The starting design is a 91-residue minibinder against tRNA (Cmo5U34)-methyltransferase from Sphingobacteriaceae; the target sequence may be just one domain of the enzyme.

Target: MENVEEFYDQLSSSYTDLIKKCVPRYDELLSNMFLYLQPDFKPLRILDLGCGTGNLTQRILEHFPDAKIDVLDLSEDILHECMNRFDNKSNINYLQADFKSMNLPGGTYDLVMSSIAIHHVEDPFKFKLYTDVFQSLKMDGLFIFADQTRGITDEIYFKNIECWKAEALKLGSTEENWKMWMAHQDAHDFHSPVGWHLENLQKAGFNEVDLLSKYLMWGVFWAKKI

Starting binder: SLPDDVLRERGMNVGTPGTKERSKKSPVGQTFRLLRLAEAGDKKAYEEFKASLAEVQKAAEGIDSPSLAASLSFLAMMRKYLDVKAAAEAQ

Predicted complex (target, then binder):
């Protein structure tokens, strides 16, 4: 290797490999976030909420190469990894912020997207985020997110977990990987039922609210400001 | 786009090339660099990554920073993933 940074730029992230082994139909989940957009939809200002290392960001760039994209994450260090990934792109702005304490600029975005990030905060902060997104959108703006949901009953929840484990093992996760995921989820994640999301998006002001797809606990939500 | 001080009042901090360069030199930034080398199969970097992460975790004890906590949570998850991968390859 002649240059460590050049070598680094040429290799795919192990996190992408990990998430594909953990989340069944991960590529389909992300693709479904774009599936219902009209062919002539051309958002000029886009926000990626909880961008992580940039998997959704990459899809946004592919679909909307002429847009200006703000990417936002709680971790300054993870955001810098995202900066490394997209070093040659001039249309991306990087914002470090905490969902629980930030206030987005009003009437700014045509499209707000988020993948596998909103469950990191408790329900009151999810609702705060939904109201913050609503006021940050222009009229006719869209909020589309993919996230892990909770079953409405323990029986549905545990059945989804059972099926998830079976799928993760088929995808190459080990029993140790699974224990790691469950320990992290049990300690840090706040999953809400589908109905809670739909109701609270409407309460936040969105006029068109829908669940576009769901596989096990992973759902894609649609909310439009009219 | 809004000025940096207006964004800061809204709880948002702009990431710039300057902040990226400072992050690369920090102990956390070096731990991320070692992670990437370990991901590429560098076994020496894998051992250094584990040691570097342990040092950063210890140094972070008692520090109330949600940003730092999120960084360390990610690195800890990646360390465990690499541990399992390394054990599987040894068999």
């Amino acid at each position: 290797m002649e240059n460590v940074e050049e070598f680094y730029d040429q290799l795919s992230s192990s996190y992408t490999d990990l998430i594909k082994k953990c989340v069944p139909r991960y590529d389909e989940l992300l693709s479904n976030m774009f599936l219902y957009l009209q062919p002539d939809f051309k958002p000029l200002r886009i926000l990626d909420l909880g961008c992580g290392t940039g998997n959704l960001t990459q899809r946004i760039l592919e679909h909307f190469p002429d847009a200006k994209i703000d990417v936002l994450d709680l971790s300054e260090d993870i955001l810098h990894e995202c900066m490394n990934r997209f070093d040659n792109k001039s249309n991306i702005n990087y914002l470090q912020a905490d969902f629980k304490s930030m206030n987005l600029p009003g009437g700014t975005y045509d499209l707000v997207m988020s993948s596998i990030a909103i469950h990191h905060v408790e329900d009151p902060f999810k609702f705060k985020l939904y109201t913050d997104v609503f006021q940050s959108l222009k009229m006719d703006g869209l909020f589309i997110f993919a996230d892990q949901t909770r079953g409405i009953t323990d029986e549905i929840y545990f059945k989804n977990i059972e099926c998830w484990k079976a799928e993760a093992l088929k995808l190459g996760s080990t029993e140790e990987n699974w224990k790691m995921w469950m320990a992290h989820q049990d300690a840090h994640d706040f999953h809400s039922p589908v109905g809670w999301h739909l109701e609270n998006l409407q309460k936040a002001g969105f006029n068109e609210v829908d669940l576009l797809s769901k596989y096990l606990m992973w759902g894609v939500f649609w909310a439009k400001k009219i | 786009s809004l000025p940096d001080d207006v964004l800061r009042e809204r709880g948002m901090n702009v990431g710039t090339p300057g902040t990226k360069e400072r992050s690369k030199k920090s102990p956390v930034g070096q731990t991320f660099r070692l992670l990437r080398l370990a991901e590429a199969g560098d076994k020496k970097a894998y051992e250094e990554f584990k040691a570097s992460l342990a040092e950063v975790q210890k140094a972070a004890e008692g520090i109330d920073s949600p940003s730092l906590a999120a960084s360390l949570s990610f690195l800890a998850m990646m360390r465990k993933y690499l541990d399992v991968k390394a054990a599987a390859e040894a068999q």

The binder's N13 and G15 lie along a target strand, making backbone hydrogen bonds to its Q96 and Y94. Binder helices 2 and 3 meet the target helix carrying D77, H80 and E81, while helix 5 runs from the target's L74, past Y15 and L18, to M180.

All structures and effects here come from computation, not experiment. Each mutant changes the best design so far, called the template.

## Mutant 1: Y81->T

Problem: In what direction, if any, would Y81->T move predicted binding to the target?

Solution: Sharply downward, so the template stays. In helix 5, the binder's Y81 rests against the target's L18, which threonine hardly reaches. Binder helix 2 also loses contacts with the target's H80, M83 and N84. The large ring probably provides hydrophobic cover that a short side chain cannot.

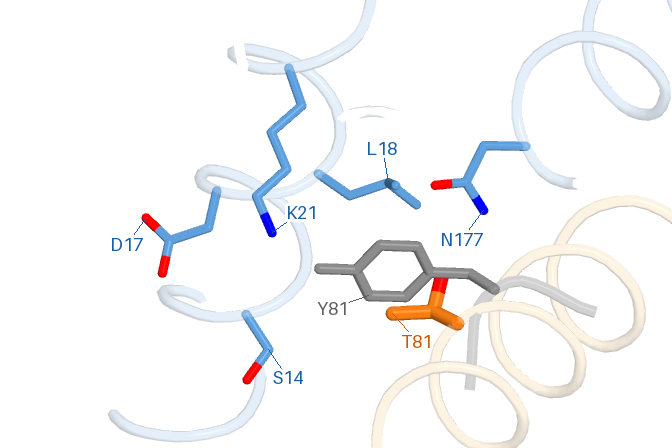
Y81->T near the target's S14, L18 and N177, with the old side chain gray, the new one orange and target residues blue. Throughout, dashed lines are the polar contacts of just the one model drawn; only those that persist from model to model count as bonds in the text.

## Mutant 2: P17->E

Problem: True or false: P17->E would cost the binder some of its predicted binding.

Solution: False; it gains binding in the model and becomes the template. The helix 2 proline only grazes the target's M83, and glutamate puts a negative charge near the target's D87, normally a liability. Elsewhere, binder E39 gains a hydrogen bond to target S14, while packing on the target's F7 and Y15 is lost. These contacts do not clearly explain the gain.

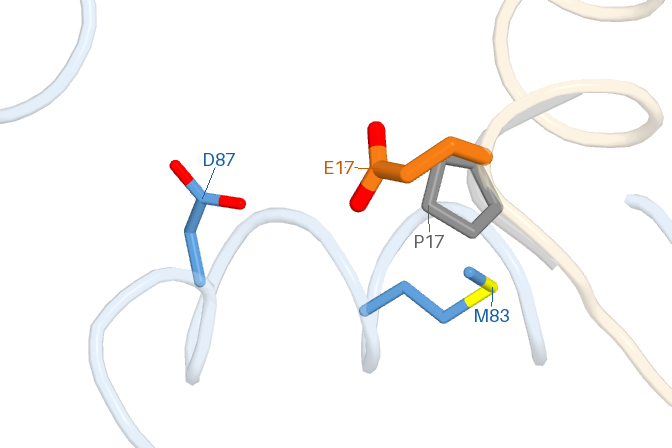
P17->E beside the target's M83 and D87.

## Mutant 3: S23->Y

Problem: If S23->Y were made, would predicted binding suffer?

Solution: No, it would actually improve, and the mutation joins the template. The helix 2 serine hydrogen-bonds to the target's D77 and H80. Tyrosine gives up those bonds but lies against D77, H80 and E81 and hydrogen-bonds to E81. A ring with a polar group seems to suit this surface, covering more of it while still offering an acid a partner.

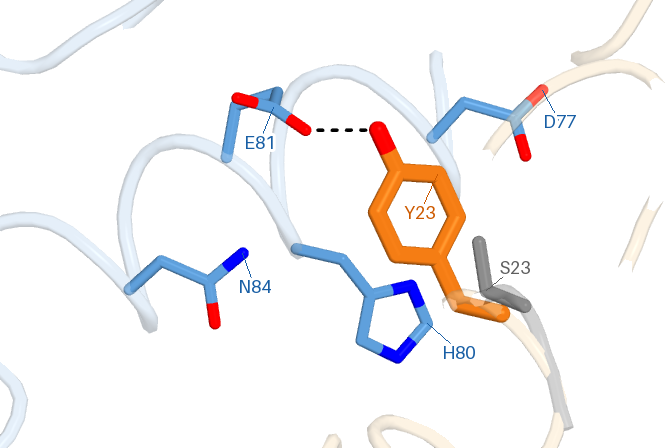
S23->Y with the target's D77, H80 and E81.

## Mutant 4: A40->R

Problem: Would you expect A40->R to destabilise the binder–target complex?

Solution: No, predicted stability stays about the same, and alanine is kept. In the template, this helix 3 alanine has no consistent contact with the target. Arginine reaches the target's F7 and Y8, but a flexible side chain resting there may cost about as much in lost freedom as it earns.

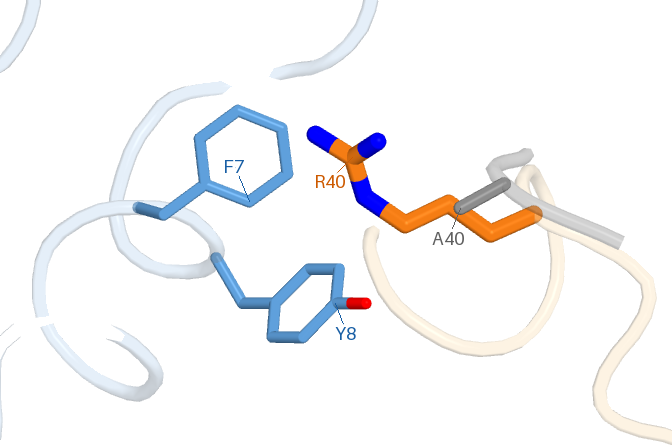
A40->R next to the target's F7 and Y8.

## Mutant 5: K80->N

Problem: Which way, if any, would K80->N shift computed binding?

Solution: Neither way; it stays put, as does the template. Lysine and asparagine at this helix 5 position both lean on the target's M180, so neither length nor charge appears essential. Nearby, binder S73 gains a hydrogen bond to target H184, and binder M77 trades the target's L18 for W181.

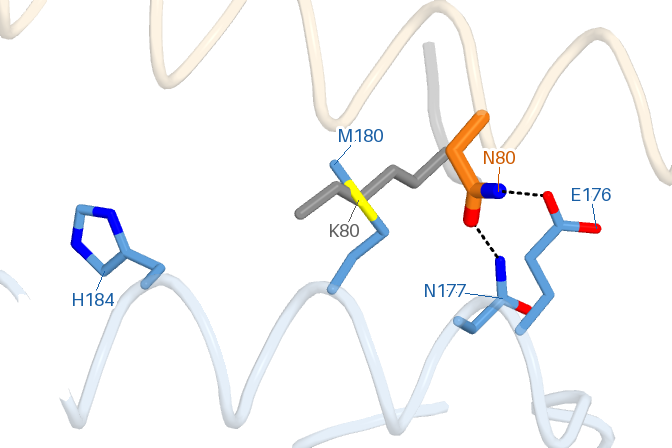
K80->N near the target's M180 and H184.

## Mutant 6: P66->Y

Problem: True or false: P66->Y would weaken predicted binding.

Solution: True, much of it is lost in the model, and proline stays. Both residues sit against the target's L74, so the contacts do not account for the drop. Proline may help set up the start of helix 5, or tyrosine may be awkwardly bulky here.

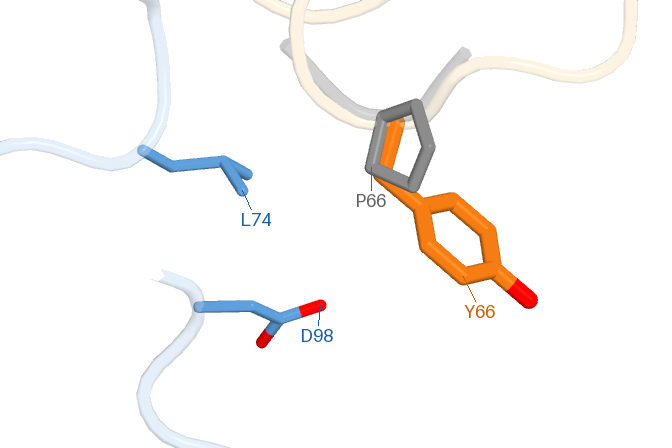
P66->Y beside the target's L74 and D98.

## Mutant 7: S71->R

Problem: Would predicted binding suffer with S71->R?

Solution: Yes, severely, so the mutation is dropped. The helix 5 serine nestles against the target's D77 and hydrogen-bonds to both S75 and D77. With arginine, the binder cannot be placed reliably on the target. A positive charge looks attractive beside an aspartate, but there is probably no room for so long a side chain.

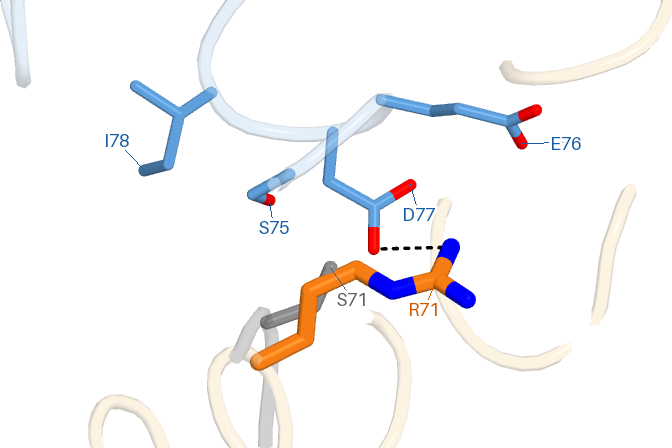
S71->R with the target's S75, E76, D77 and I78.

## Mutant 8: T19->S

Problem: Is T19->S likely to destabilise the complex?

Solution: No, modelled stability hardly changes, and threonine remains. Serine preserves a hydrogen bond from helix 2 to the target's H80, though the backbone bond goes. Binder D4 gains salt bridges to the target's R45 and K68, while binder R10 and M12 lose contacts with the target's N103, A97 and L104. These shifts may roughly cancel.

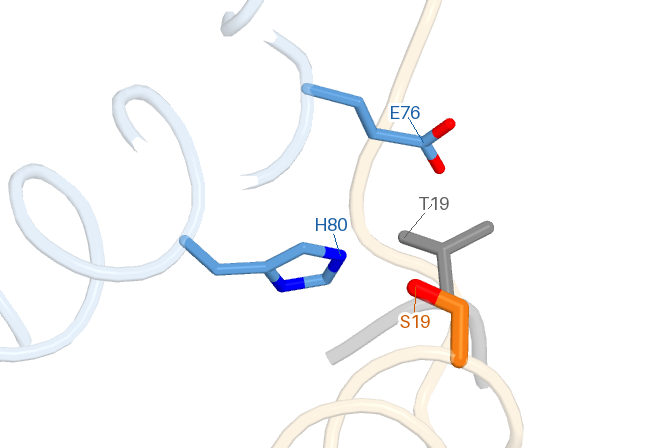
T19->S near the target's E76 and H80.

## Mutant 9: T16->H

Problem: In what direction, if any, would T16->H move predicted binding?

Solution: In no clear direction, so the template is unchanged. Threonine and histidine alike only brush the target's M83 from the loop before helix 2. This position seems too peripheral for the swap to matter.

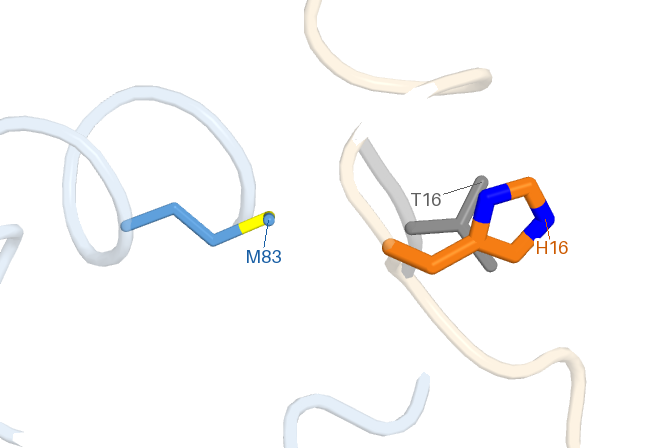
T16->H beside the target's M83.

## Mutant 10: Y23->H

Problem: True or false: Y23->H would cost the binder some computed binding.

Solution: False; binding is predicted to be retained, though without a gain tyrosine stays. Histidine still lies against the target's D77 and H80 and keeps the hydrogen bond to E81. It loses the packing on E81 but adds a bond to D77. This supports the idea that a ring able to donate a hydrogen bond is what counts.

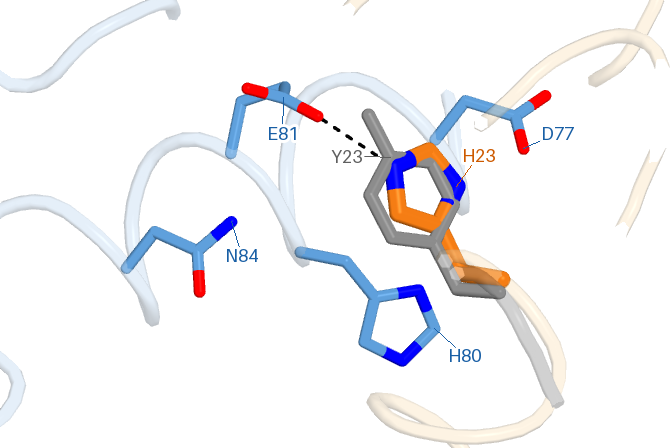
Y23->H with the target's D77, H80 and E81.

## Mutant 11: G15->L

Problem: If G15->L were made, would modelled binding suffer?

Solution: No, it would improve, and leucine enters the template. The loop glycine offers only backbone hydrogen bonding to the target's Y94. Leucine preserves that and settles among the target's E76, L79, H80 and Y94, while binder V14 gains contact with target L95. It probably fills a partly hydrophobic hollow that glycine leaves empty.

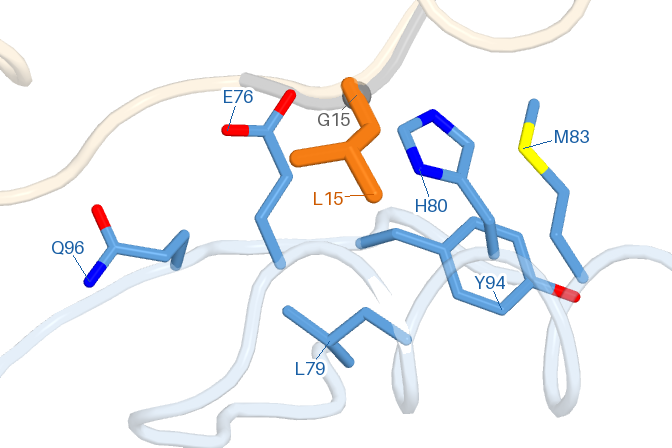
G15->L among the target's E76, L79, H80 and Y94.

## Mutant 12: S1->L

Problem: Would you expect S1->L to destabilise the complex?

Solution: No, predicted stability is about the same, and serine is kept. At the binder's N-terminus, serine scarcely meets the target's N93, whereas leucine rests on it. A hydrophobic contact between a presumably mobile chain end and a polar residue is likely worth little.

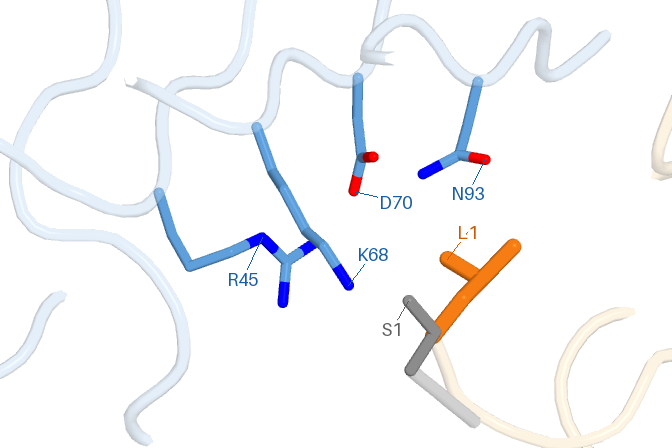
S1->L near the target's N93.

## Mutant 13: N13->Q

Problem: Which way, if any, would N13->Q move predicted binding?

Solution: It stays about level, so asparagine remains. This loop residue hydrogen-bonds to the target's Q96 through both backbone and side chain. Glutamine keeps the backbone pairing and redirects its longer side chain to the target's E76, apparently an even exchange.

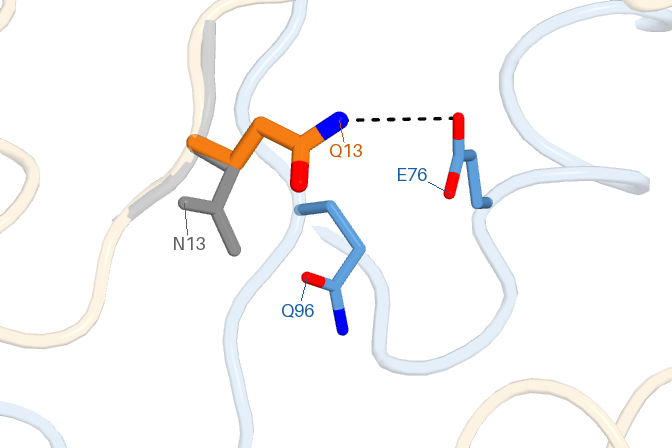
N13->Q with the target's E76 and Q96.

## Mutant 14: V84->A

Problem: True or false: V84->A would reduce predicted binding.

Solution: False; the model shows it retained, and the template stands. Late in helix 5, valine touches the target's E176, while alanine merely skims N177. A small hydrophobic contact with a charged residue at the rim evidently contributes little.

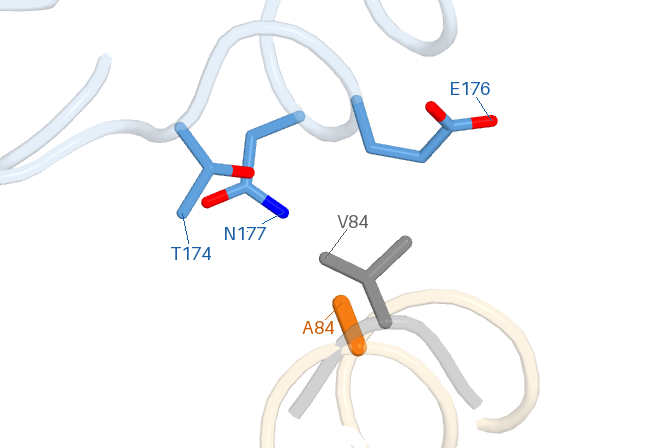
V84->A near the target's T174, E176 and N177.

## Mutant 15: M78->T

Problem: Would computed binding suffer under M78->T?

Solution: No, it would hold steady, and methionine stays. From helix 5 it covers the target's S14 and Y15, whereas threonine only just reaches S14. Binder M77 also loses target Y15, while binder Y81 picks up target D17. The contacts leave it unclear why the lost packing costs so little.

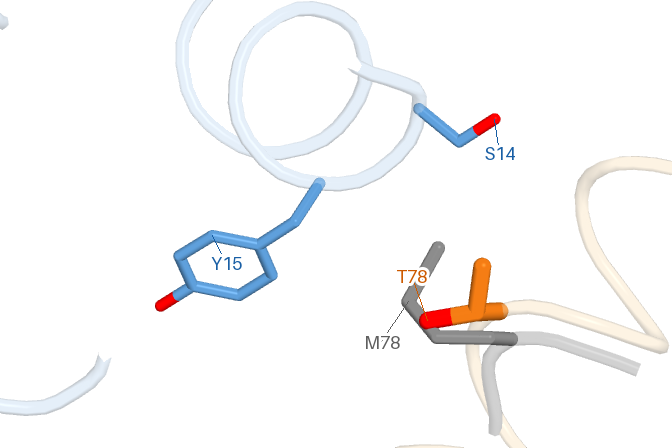
M78->T beside the target's S14 and Y15.

## Mutant 16: N13->F

Problem: Would you expect N13->F to destabilise the complex?

Solution: No, stability likely stays the same in the model, and the mutation is not carried forward. Phenylalanine replaces the side-chain hydrogen bond to the target's Q96 with packing on that residue. The backbone pairing survives with asparagine, glutamine and phenylalanine, which suggests it matters more than the side chain.

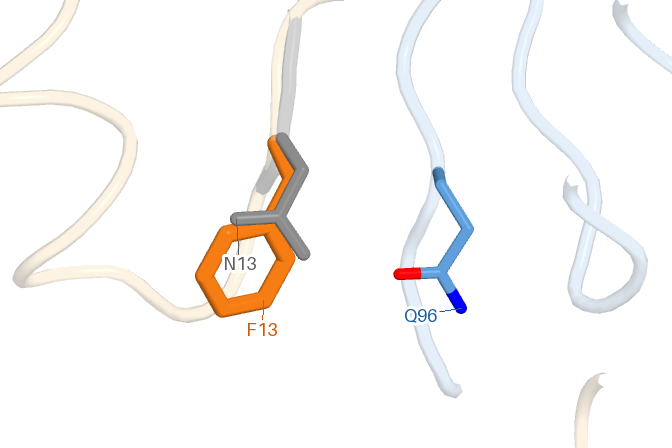
N13->F against the target's Q96.

## Mutant 17: E39->V

Problem: In what direction, if any, would E39->V move predicted binding?

Solution: None to speak of, so glutamate is kept. In helix 3 it touches and hydrogen-bonds to the target's S14. Valine loses the bond but sits against the target's Q10, L11 and S14, so broader packing may make up for the polar contact.

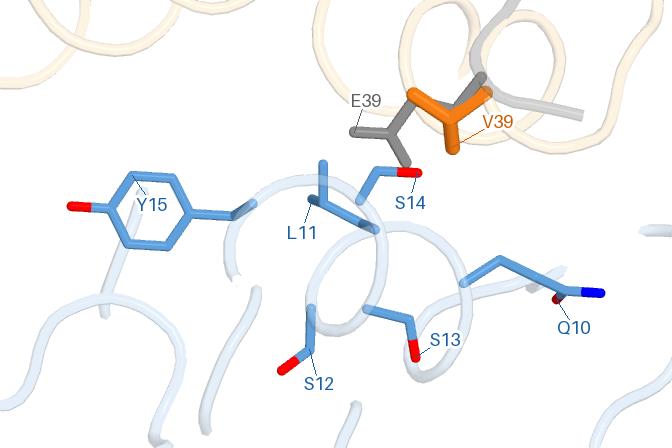
E39->V near the target's Q10, L11 and S14.

## Mutant 18: L15->Y

Problem: True or false: L15->Y would cost the binder some predicted binding.

Solution: True, and the predicted loss is large, so leucine stays. Tyrosine keeps the backbone pairing with the target's Y94, hydrogen-bonds to E76 and touches Q96, but no longer packs against L79 or Y94. Binder T19 and K20 also lose their backbone hydrogen bonds to target H80. The ring is probably too large for the hollow and disturbs helix 2.

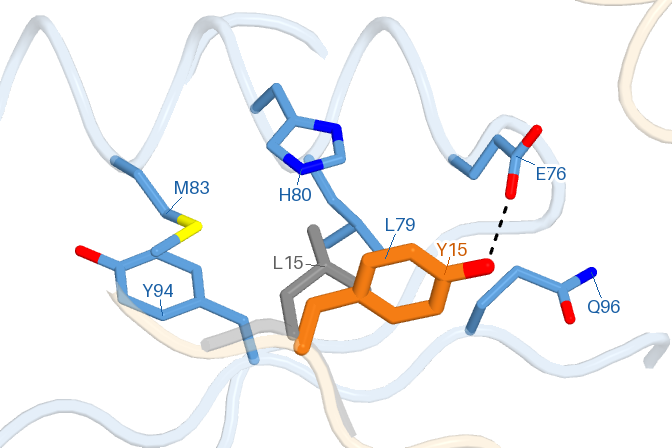
L15->Y among the target's E76, L79, H80, Y94 and Q96.

## The resulting design

The best design carries P17->E + S23->Y + G15->L. It is predicted to bind far better than the start, with a confidently modelled interface.

Final binder: SLPDDVLRERGMNVLTEGTKERYKKSPVGQTFRLLRLAEAGDKKAYEEFKASLAEVQKAAEGIDSPSLAASLSFLAMMRKYLDVKAAAEAQ

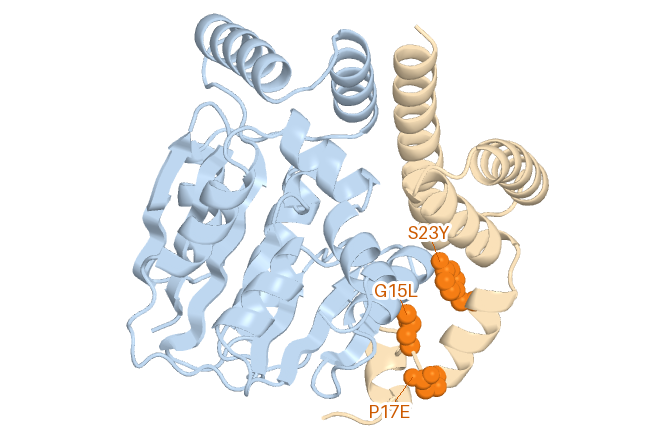
The whole final complex, with the target pale blue, the binder pale orange and side chains that differ from the start as orange spheres.

The predictions favor a binder that pairs its backbone with the target's Y94 and Q96 and fits closely around the helix bearing D77, H80 and E81. On the binder, that means a medium aliphatic side chain, leucine, at position 15, a hydrogen-bonding ring such as tyrosine or histidine at 23, and a small serine at 71. They also favor proline at 66, a large ring at 81 over the target's L18, and, for unclear reasons, glutamate at 17. The binder's R10, F32, R36 and F74 make contacts in both the starting and final models but are untested.

Binder positions 1, 13, 16, 19, 39, 40, 78, 80 and 84 tolerate the substitutions tried, with no predicted gain. The changes to avoid are tyrosine at 15 or 66, arginine at 71, and shrinking 81 to threonine.